# Design review of a nanobody against a Theionarchaea winged helix-turn-helix regulator

The target is a winged helix-turn-helix transcriptional regulator from unclassified Theionarchaea, or possibly one domain of it.

Target sequence: MDEKKEEDFLRVISLKGTRDILKYLDKHGMAQHQQLDAFINTCTLNRRLNQLLKYSLIQHHLDKKDARREWYSLTERGKKILKHLEDMILAVEGPYIDSR

Starting nanobody (VHH): QVQLVESGGGLVQAGGSLRLSCAASGFTDSIERMTWYRQAPGKEREWVAAILTGSGFTHYADSVKGRFTISRDNAKNTVYLQMNSLKPEDTAVYYCNVLTKNSGGKFQHYWGQGTQVTVSA

This is the structural model for those sequences.
């Protein structure tokens, strides 16, 4: 992964709504687009889902009988990234205490 | 009146099997997905298995892959969860969930009352 892609990836995972979307998919297994509208506006959601697909954090499933039934779920990579993000947040939680 | 009725829970020894059923009735909106969730004491409710009503596509949580099978009887709007090779950590209340979408594109979740599954060592 080149430096520009690394910077873009780190930016995407820090954006508003990214962690909420990943957490929702982890908790509920799959979701349609409109179920995710609660986290960010629709225009931004479309771009965010494309960014998450680009890095393979989520996967898209088309329910073959109805194109309006487009589902998203976490990949194994997406689950790993979510865990790492949550662990990083936990590591900085609370006041710093210098352990000598 | 919308109804979700779970059945098939009980007490079983580790390594045993159970089959859960969820009969759905009274739904007028399109059923998009039927999902089993479970909740162990002191833990958050977690999804277990889902089936999409369009194609019958199934999706499983990692903890149950290869042991549990979700299936659906389209004619009766009934979803089943066949649970094999049960472990004590599968002990939980199992809830049926139906996700509907109305003509305006609005989603609604419906929950059953739950059925207890207890797996003894």
């Amino acid at each position: 992964m080149d430096e520009k892609k690394e910077e873009d990836f780190l930016r995407v995972i820090s954006l508003k709504g990214t962690r909420d979307i990943l957490k929702y998919l982890d908790k509920h297994g799959m979701a349609q687009h409109q179920q995710l509208d609660a986290f960010i506006n629709t225009c931004t959601l479309n771009r965010r889902l494309n960014q998450l697909l680009k890095y393979s954090l989520i996967q898209h499933h088309l329910d073959k009988k109805d194109a309006r039934r487009e589902w998203y779920s976490l990949t194994e990579r997406g689950k790993k990234i979510l865990k790492h993000l949550e662990d990083m947040i936990l590591a900085v939680e609370g006041p710093y205490i210098d352990s000598r | 009146q919308v109804q979700l009725v779970e059945s098939g829970g009980g007490l079983v020894q580790a390594g045993g099997s159970l089959r859960l059923s969820c009969a759905a009735s009274g739904f007028t909106d399109s059923i998009e997905r039927m999902t089993w969730y479970r909740q162990a004491p002191g833990k958050e409710r977690e999804w277990v298995a889902a089936i999409l009503t369009g194609s019958g596509f199934t999706h499983y949580a990692d903890s149950v892959k290869g042991r549990f099978t979700i299936s659906r009887d389209n004619a009766k709007n009934t979803v089943y969860l066949q649970m094999n090779s049960l472990k004590p950590e599968d002990t939980a209340v199992y809830y049926c969930n139906v996700l509907t979408k109305n003509s305006g594109g609005k989603f609604q979740h419906y929950w059953g009352q739950g059925t207890q599954v207890t797996v003894s060592a």

The site on the target takes in helical residues Tyr24 to His28, Gln34, Gln35 and Glu76; strand residues His61, Asp63, Lys64, Arg69, Trp71 and Ser73; and loop residues Gly29, Met30, Gln32 and Lys65. Numbering runs sequentially along each chain, without an antibody scheme.

All structures and binding effects here are computed, and none has been tested by experiment. Each round mutates the nanobody and compares it with the parent sequence, meaning the best design so far.

Round 1. G54Y/H59R is predicted to bind far more weakly. In the parent's CDR2, the Gly54 backbone hydrogen-bonds to target Asp63, and His59 rests against target Gly29 and Met30. The variant cannot be placed reliably. Either larger side chain might crowd the interface, but their effects are not separable.

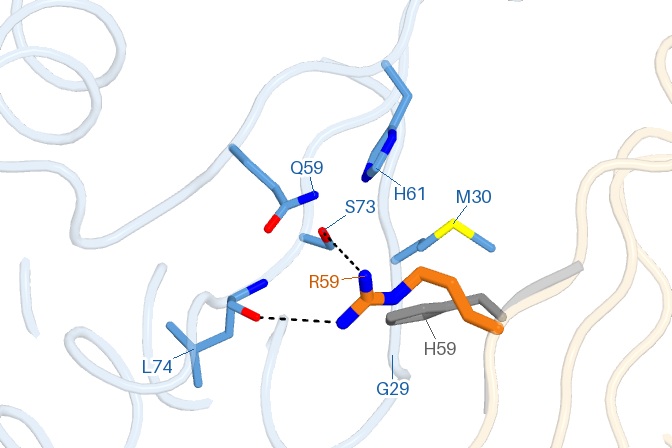
H59R near target Gly29, Met30, His61 and Ser73, with the old side chain gray, the new one orange and target residues blue. Throughout, dashed lines are the polar contacts of just the one model drawn; a bond that most other predictions lack is treated as absent in the text.

Round 2. With E32T, computed binding goes down sharply. Glu32 in CDR1 hydrogen-bonds to target Gln32, forms a salt bridge with Arg69 and lies against Arg69 and Trp71. Threonine yields no dependable complex, probably because it is too short and lacks the charge to replace these interactions.

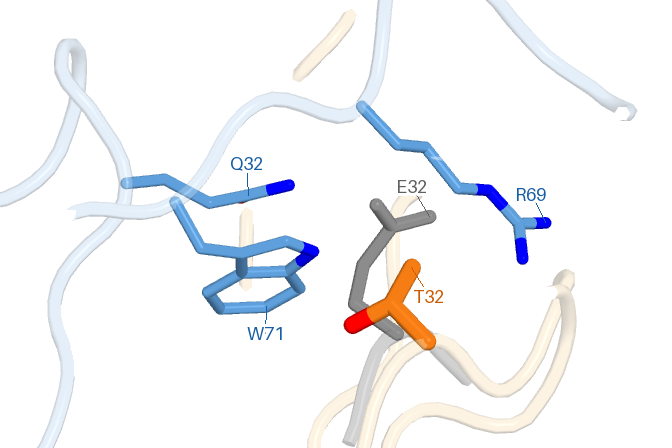
E32T beside target Gln32, Arg69 and Trp71.

Round 3. L52V/S55Y is strongly disfavored by the calculation. Binder Leu52 covers target Met30 and Trp71, while binder Ser55 hydrogen-bonds to target Asp63 through both backbone and side chain. No clear binding mode emerges. Valine may fall short of the hydrophobic patch, or tyrosine may be too big for serine's place.

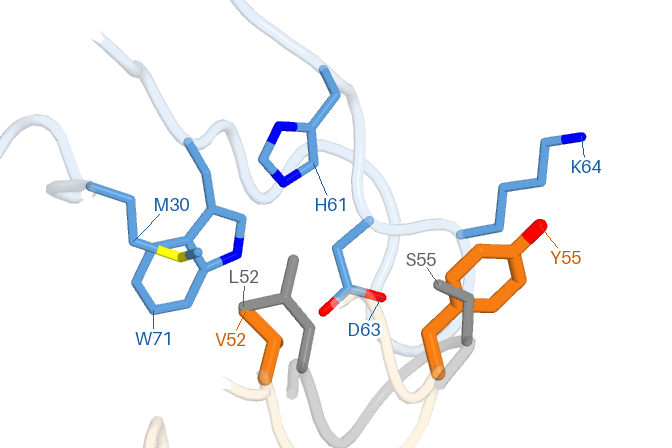
L52V/S55Y with target Met30, His61, Asp63, Lys64 and Trp71.

Round 4. The predicted effect of G54Y/H59N is strongly negative. The parent's contacts with target Asp63, Gly29 and Met30 are again at stake, and the variant's position is uncertain. The mutation shared with round 1 suggests that the CDR2 turn needs glycine's flexibility, although binder His59 is replaced both times too.

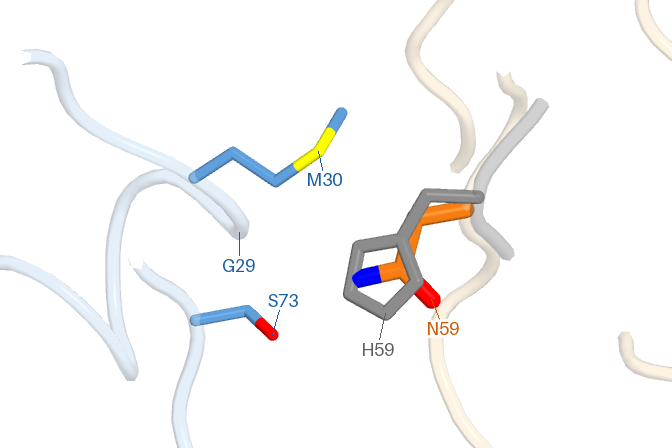
H59N near target Gly29, Met30 and Ser73.

Round 5. I31W/E32Q is predicted to bind much more weakly. Binder Ile31 only grazes target Arg69, whereas Glu32 pairs with its charge. Glutamine keeps the length but cannot form a salt bridge, and tryptophan adds considerable bulk. Without a trustworthy model of the complex, either could be responsible.

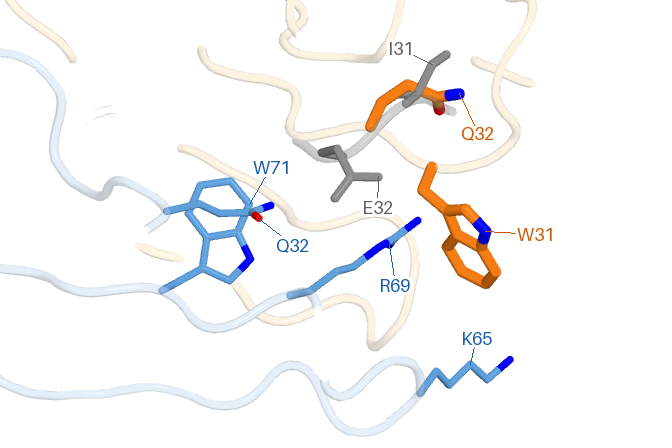
I31W/E32Q laid onto the parent's pose, with target Gln32, Lys65, Arg69 and Trp71.

Round 6. For L99A/G104S, computed binding drops steeply. In CDR3, Leu99 touches target Trp71, and Gly104 has no lasting contact. The variant finds no convincing placement. Alanine may leave a gap beside the indole ring, though serine could also alter the loop's shape.

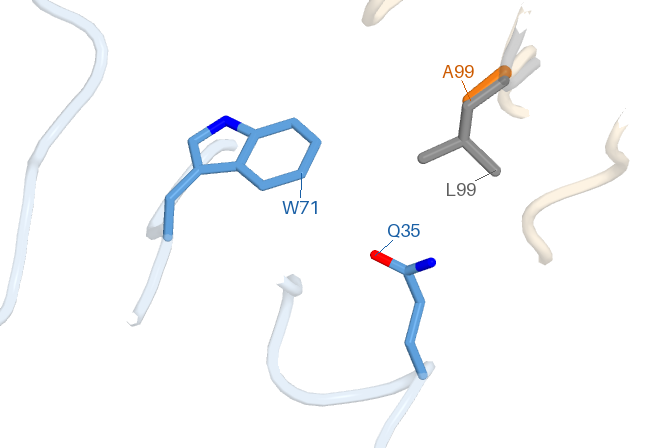
L99A superimposed on the parent's pose, beside target Gln35 and Trp71.

Round 7. The calculation strongly disfavors R33W. Binder Arg33 hydrogen-bonds to the backbone of target His28 and Met30 and leans on Trp71. No reliable arrangement is found for tryptophan, whose broad, rigid ring plausibly cannot fit where a flexible chain does.

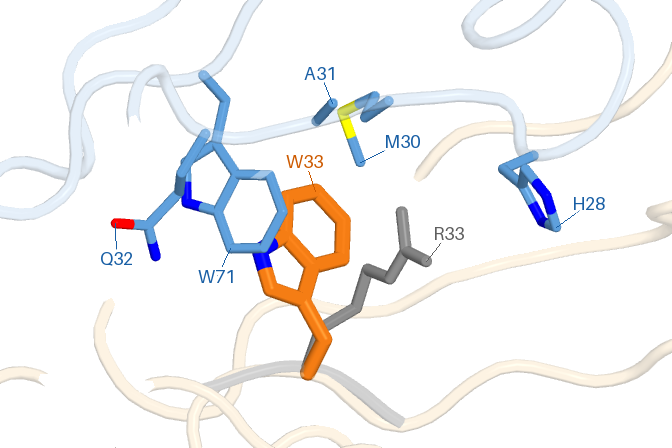
R33W laid onto the parent's pose, among target His28, Met30, Ala31, Gln32 and Trp71.

Round 8. A50L/L99N is predicted to bind more tightly and becomes the parent sequence. Binder Ala50 makes no consistent contact, but Leu50 reaches target Gly29 and Met30. Binder Asn99 trades leucine's packing against target Trp71 for a hydrogen bond to Gln35. Filling space over the target loop is a plausible benefit, though the new polar contact could also contribute.

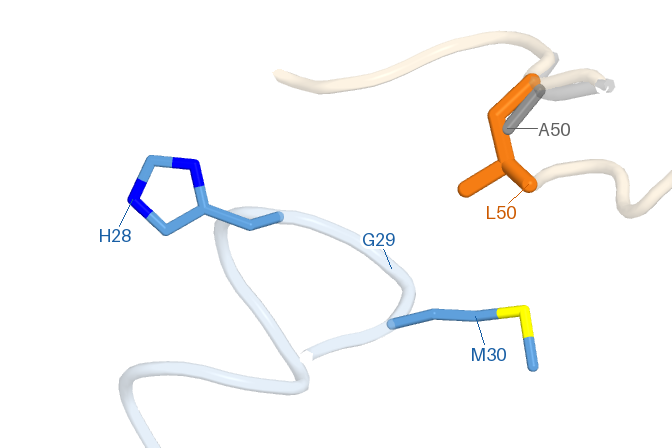
A50L next to target His28, Gly29 and Met30.

Round 9. R33L/S55Y has a large negative predicted effect. Leucine cannot reproduce binder Arg33's hydrogen bonds to the target backbone, and tyrosine replaces the small serine that holds target Asp63. The complex is unresolved. S55Y also appears in round 3, which casts suspicion on it without clearing leucine.

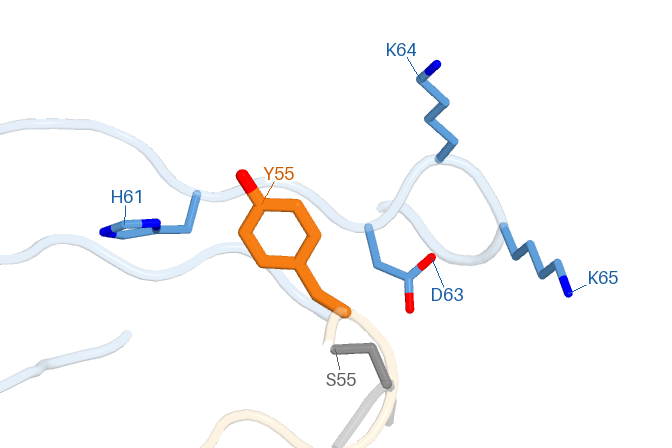
S55Y near target His61, Asp63, Lys64 and Lys65.

Round 10. With T53N/H59N, computed binding goes far down. In the parent, Thr53 hydrogen-bonds to target Arg69 and His59 contacts target Met30. Asparagine can form hydrogen bonds but has neither threonine's shape nor histidine's ring surface. Either difference may matter, and the variant's placement is too uncertain to tell.

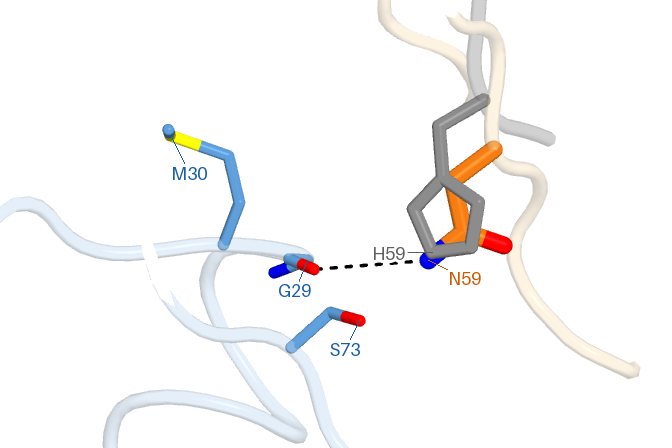
H59N beside target Gly29, Met30 and Ser73.

Round 11. I31K/F57S is heavily disfavored by the calculation. Binder Phe57 lies across target Met30 and His61, a surface that serine could hardly cover. Lysine at binder position 31 also puts positive charge near target Arg69. Both explanations are inferences, as no credible complex emerges.

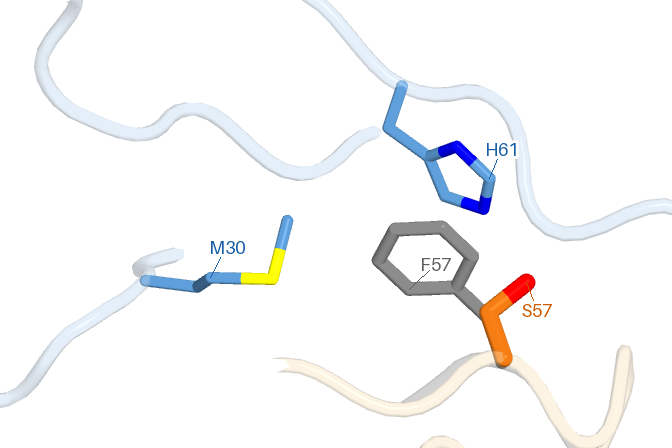
F57S overlaid on the parent's pose, with target Met30 and His61.

Round 12. I31Y/G54D is predicted to bind far more weakly. Binder Tyr31 finds no stable contact. Binder Asp54 touches target Lys64, but in place of glycine's backbone hydrogen bond it sets a negative charge beside target Asp63. Hydrogen bonds from binder Ser30, Glu32 and Arg33 to target Arg69, Gln32 and His28, respectively, also disappear. Charge repulsion may be shifting CDR1 along with CDR2.

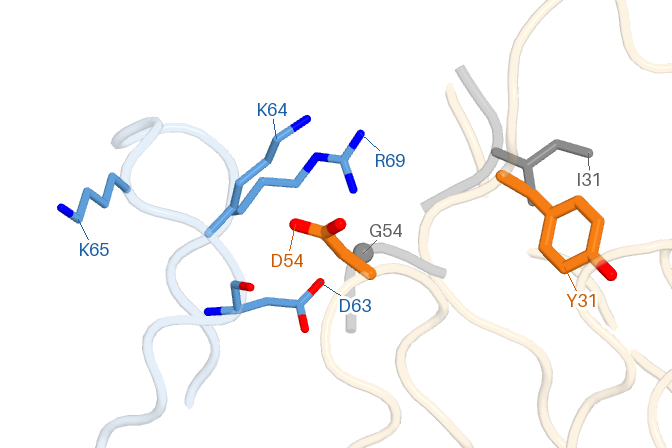
I31Y/G54D with target Asp63, Lys64, Lys65 and Arg69.

Round 13. The predicted effect of L50V/K101G is strongly negative. Binder Leu50 sits on target Gly29 and Met30, and binder Lys101 hydrogen-bonds to target Gln32. The variant has no well-defined binding mode. Valine may lack the reach, while glycine removes a hydrogen-bonding side chain and may loosen CDR3.

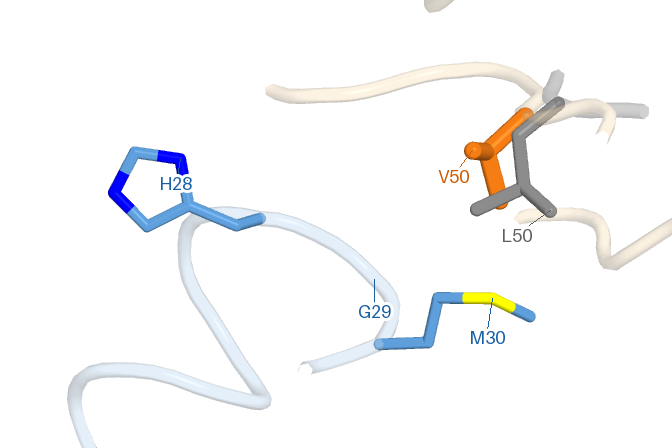
L50V beside target His28, Gly29 and Met30.

Round 14. With R33M, computed binding goes up, and the mutation is carried forward. Binder Met33 gives up arginine's hydrogen bonds to the target backbone and nestles against Met30 and Trp71. Binder His109 gains a hydrogen bond to target Tyr24 and contact with His28, while binder Ser30 and Lys101 lose their bonds to target Arg69 and Gln32. A flexible, unbranched, nonpolar chain seems to suit this patch, perhaps because it avoids burying a charge.

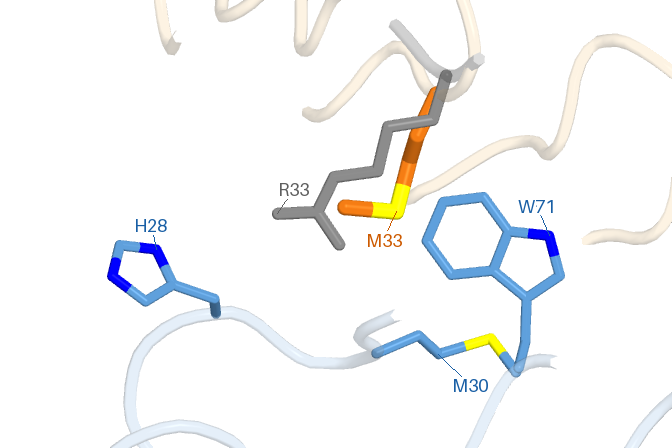
R33M among target His28, Met30 and Trp71.

Round 15. M33S/H109D is predicted to bind much more weakly. Serine is probably too small to replace binder Met33 against target Met30 and Trp71. Aspartate lacks the ring with which binder His109 engages target Tyr24 and His28. The variant cannot be positioned with confidence, and the loss may come from either mutation.

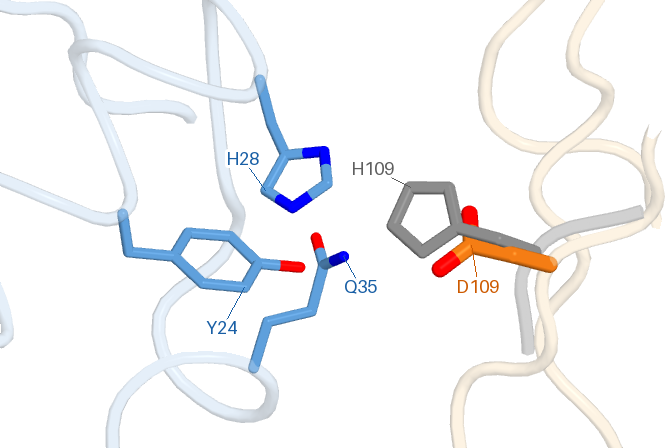
H109D laid onto the parent's pose, near target Tyr24, His28 and Gln35.

Round 16. The calculation strongly disfavors E32Y/L52T. Tyrosine removes the charge that pairs with target Arg69. Threonine is shorter and more polar than binder Leu52, which here touches target Met30, Asp63 and Trp71. No dependable complex results, as with the earlier replacements at these positions.

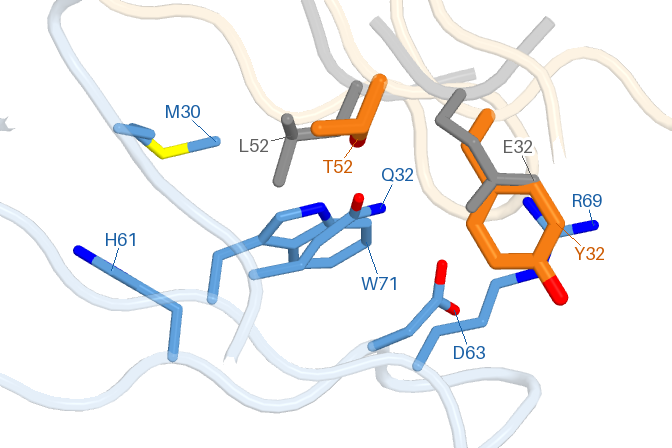
E32Y/L52T with target Met30, Gln32, Asp63, Arg69 and Trp71.

Round 17. N99L/K101T is favored by the calculation and becomes the parent sequence. The restored binder Leu99 exchanges a hydrogen bond to target Gln35 for packing against Gln35 and Trp71. Binder Lys101 only brushes target Gln32 and Gln34, and Thr101 makes no persistent contact. Meanwhile target Lys65 gains hydrogen bonds to binder Ser30 and the Ile31 backbone, plus a salt bridge to Glu32. Neither mutation is isolated, but the result hints that round 8 owes more to Leu50 than to Asn99.

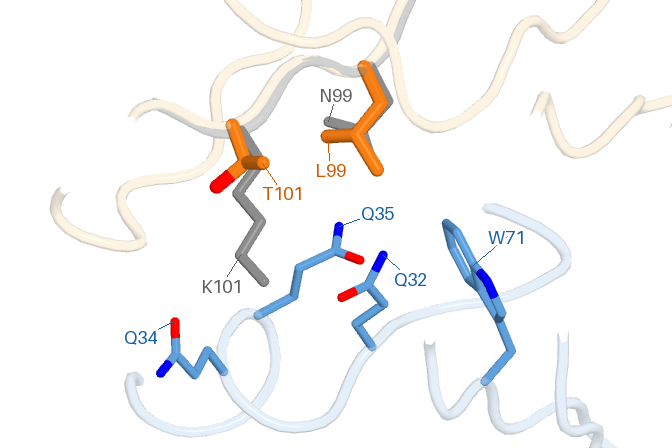
N99L/K101T beside target Gln32, Gln34, Gln35 and Trp71.

Round 18. E32M sends computed binding sharply down. Binder Met32 still lies against target Arg69 and Trp71, but lacks the salt bridges to Lys65 and Arg69 and the hydrogen bond to Gln32. Target Lys65 also loses its bonds to binder Ser30, Ile31 and Thr53. New contacts from binder Trp47 to target Lys27 and from binder Gly105 to target Gln34 do not compensate. The carboxylate appears to organize a polar network that packing alone cannot sustain.

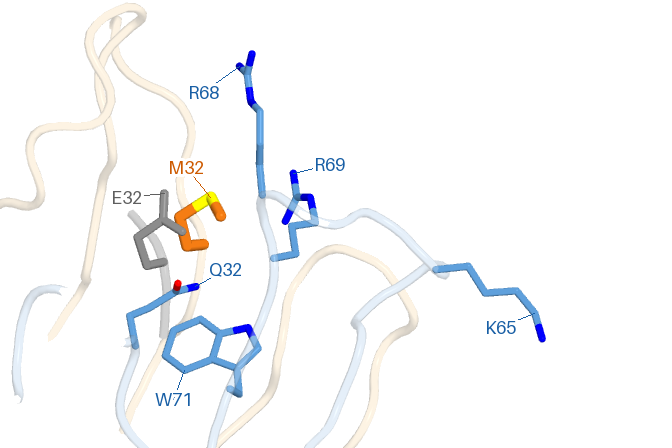
E32M among target Gln32, Lys65, Arg68, Arg69 and Trp71.

Round 19. H59Q/F107T is predicted to bind more weakly. Binder Gln59 keeps the contact with target Met30, but Thr107 reaches only target Gln35, where Phe107 spans Gln32, Gln34 and Gln35. Binder residues 30 to 32 switch from target Lys65 to Lys64, giving up a salt bridge. Lost aromatic surface is a likely contributor, though the two mutations are not separated.

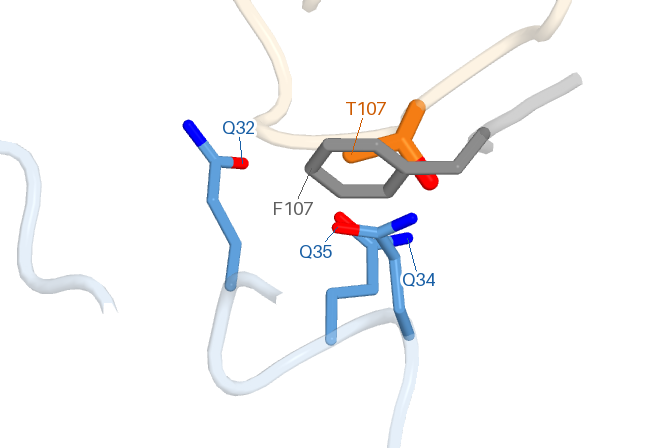
F107T near target Gln32, Gln34 and Gln35.

The best design is the one from round 17, which differs from the start by R33M/A50L/K101T. It is predicted to bind far more tightly than the starting nanobody, and its interface is modeled with confidence.

Final sequence: QVQLVESGGGLVQAGGSLRLSCAASGFTDSIEMMTWYRQAPGKEREWVALILTGSGFTHYADSVKGRFTISRDNAKNTVYLQMNSLKPEDTAVYYCNVLTTNSGGKFQHYWGQGTQVTVSA

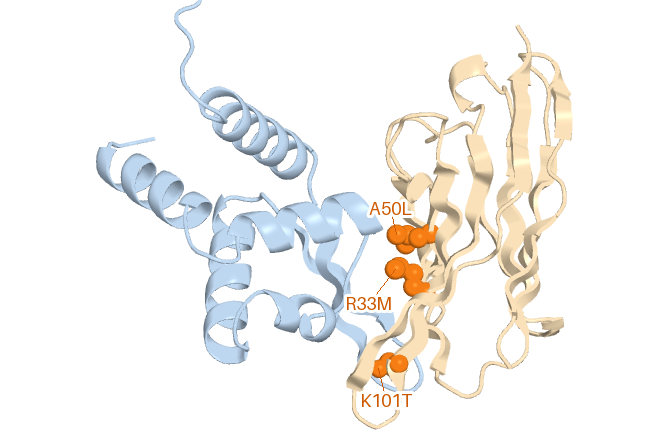
The whole final complex, with the target pale blue, the binder pale orange and side chains that differ from the start as orange spheres.

The predictions favor a binder that surrounds target Met30 and Trp71 with sizable nonpolar side chains. Binder Leu50, Leu52 and Phe57, helped by His59, cover Met30, while Met33, Leu52 and Leu99 meet Trp71. Single mutations support methionine over arginine, and arginine over tryptophan, at position 33. Evidence for the others comes from paired mutations and is less certain.

Among polar contacts, the clearest preference is for glutamate at binder position 32, facing target Lys65, Arg69 and Gln32. The calculations also favor keeping the small CDR2 residues: Thr53 at target Lys65, and Gly54 and Ser55 at target Asp63. At the edges, binder Phe107 spreads over the target's glutamines and His109 bonds to target Tyr24. Framework Tyr37 and Trp47 contact the target around His28 but are never varied.

The changes to avoid, on these predictions, are neutralizing binder Glu32, putting a bulky ring at position 33, shrinking the hydrophobic side chains, and bringing bulk or negative charge up against target Asp63.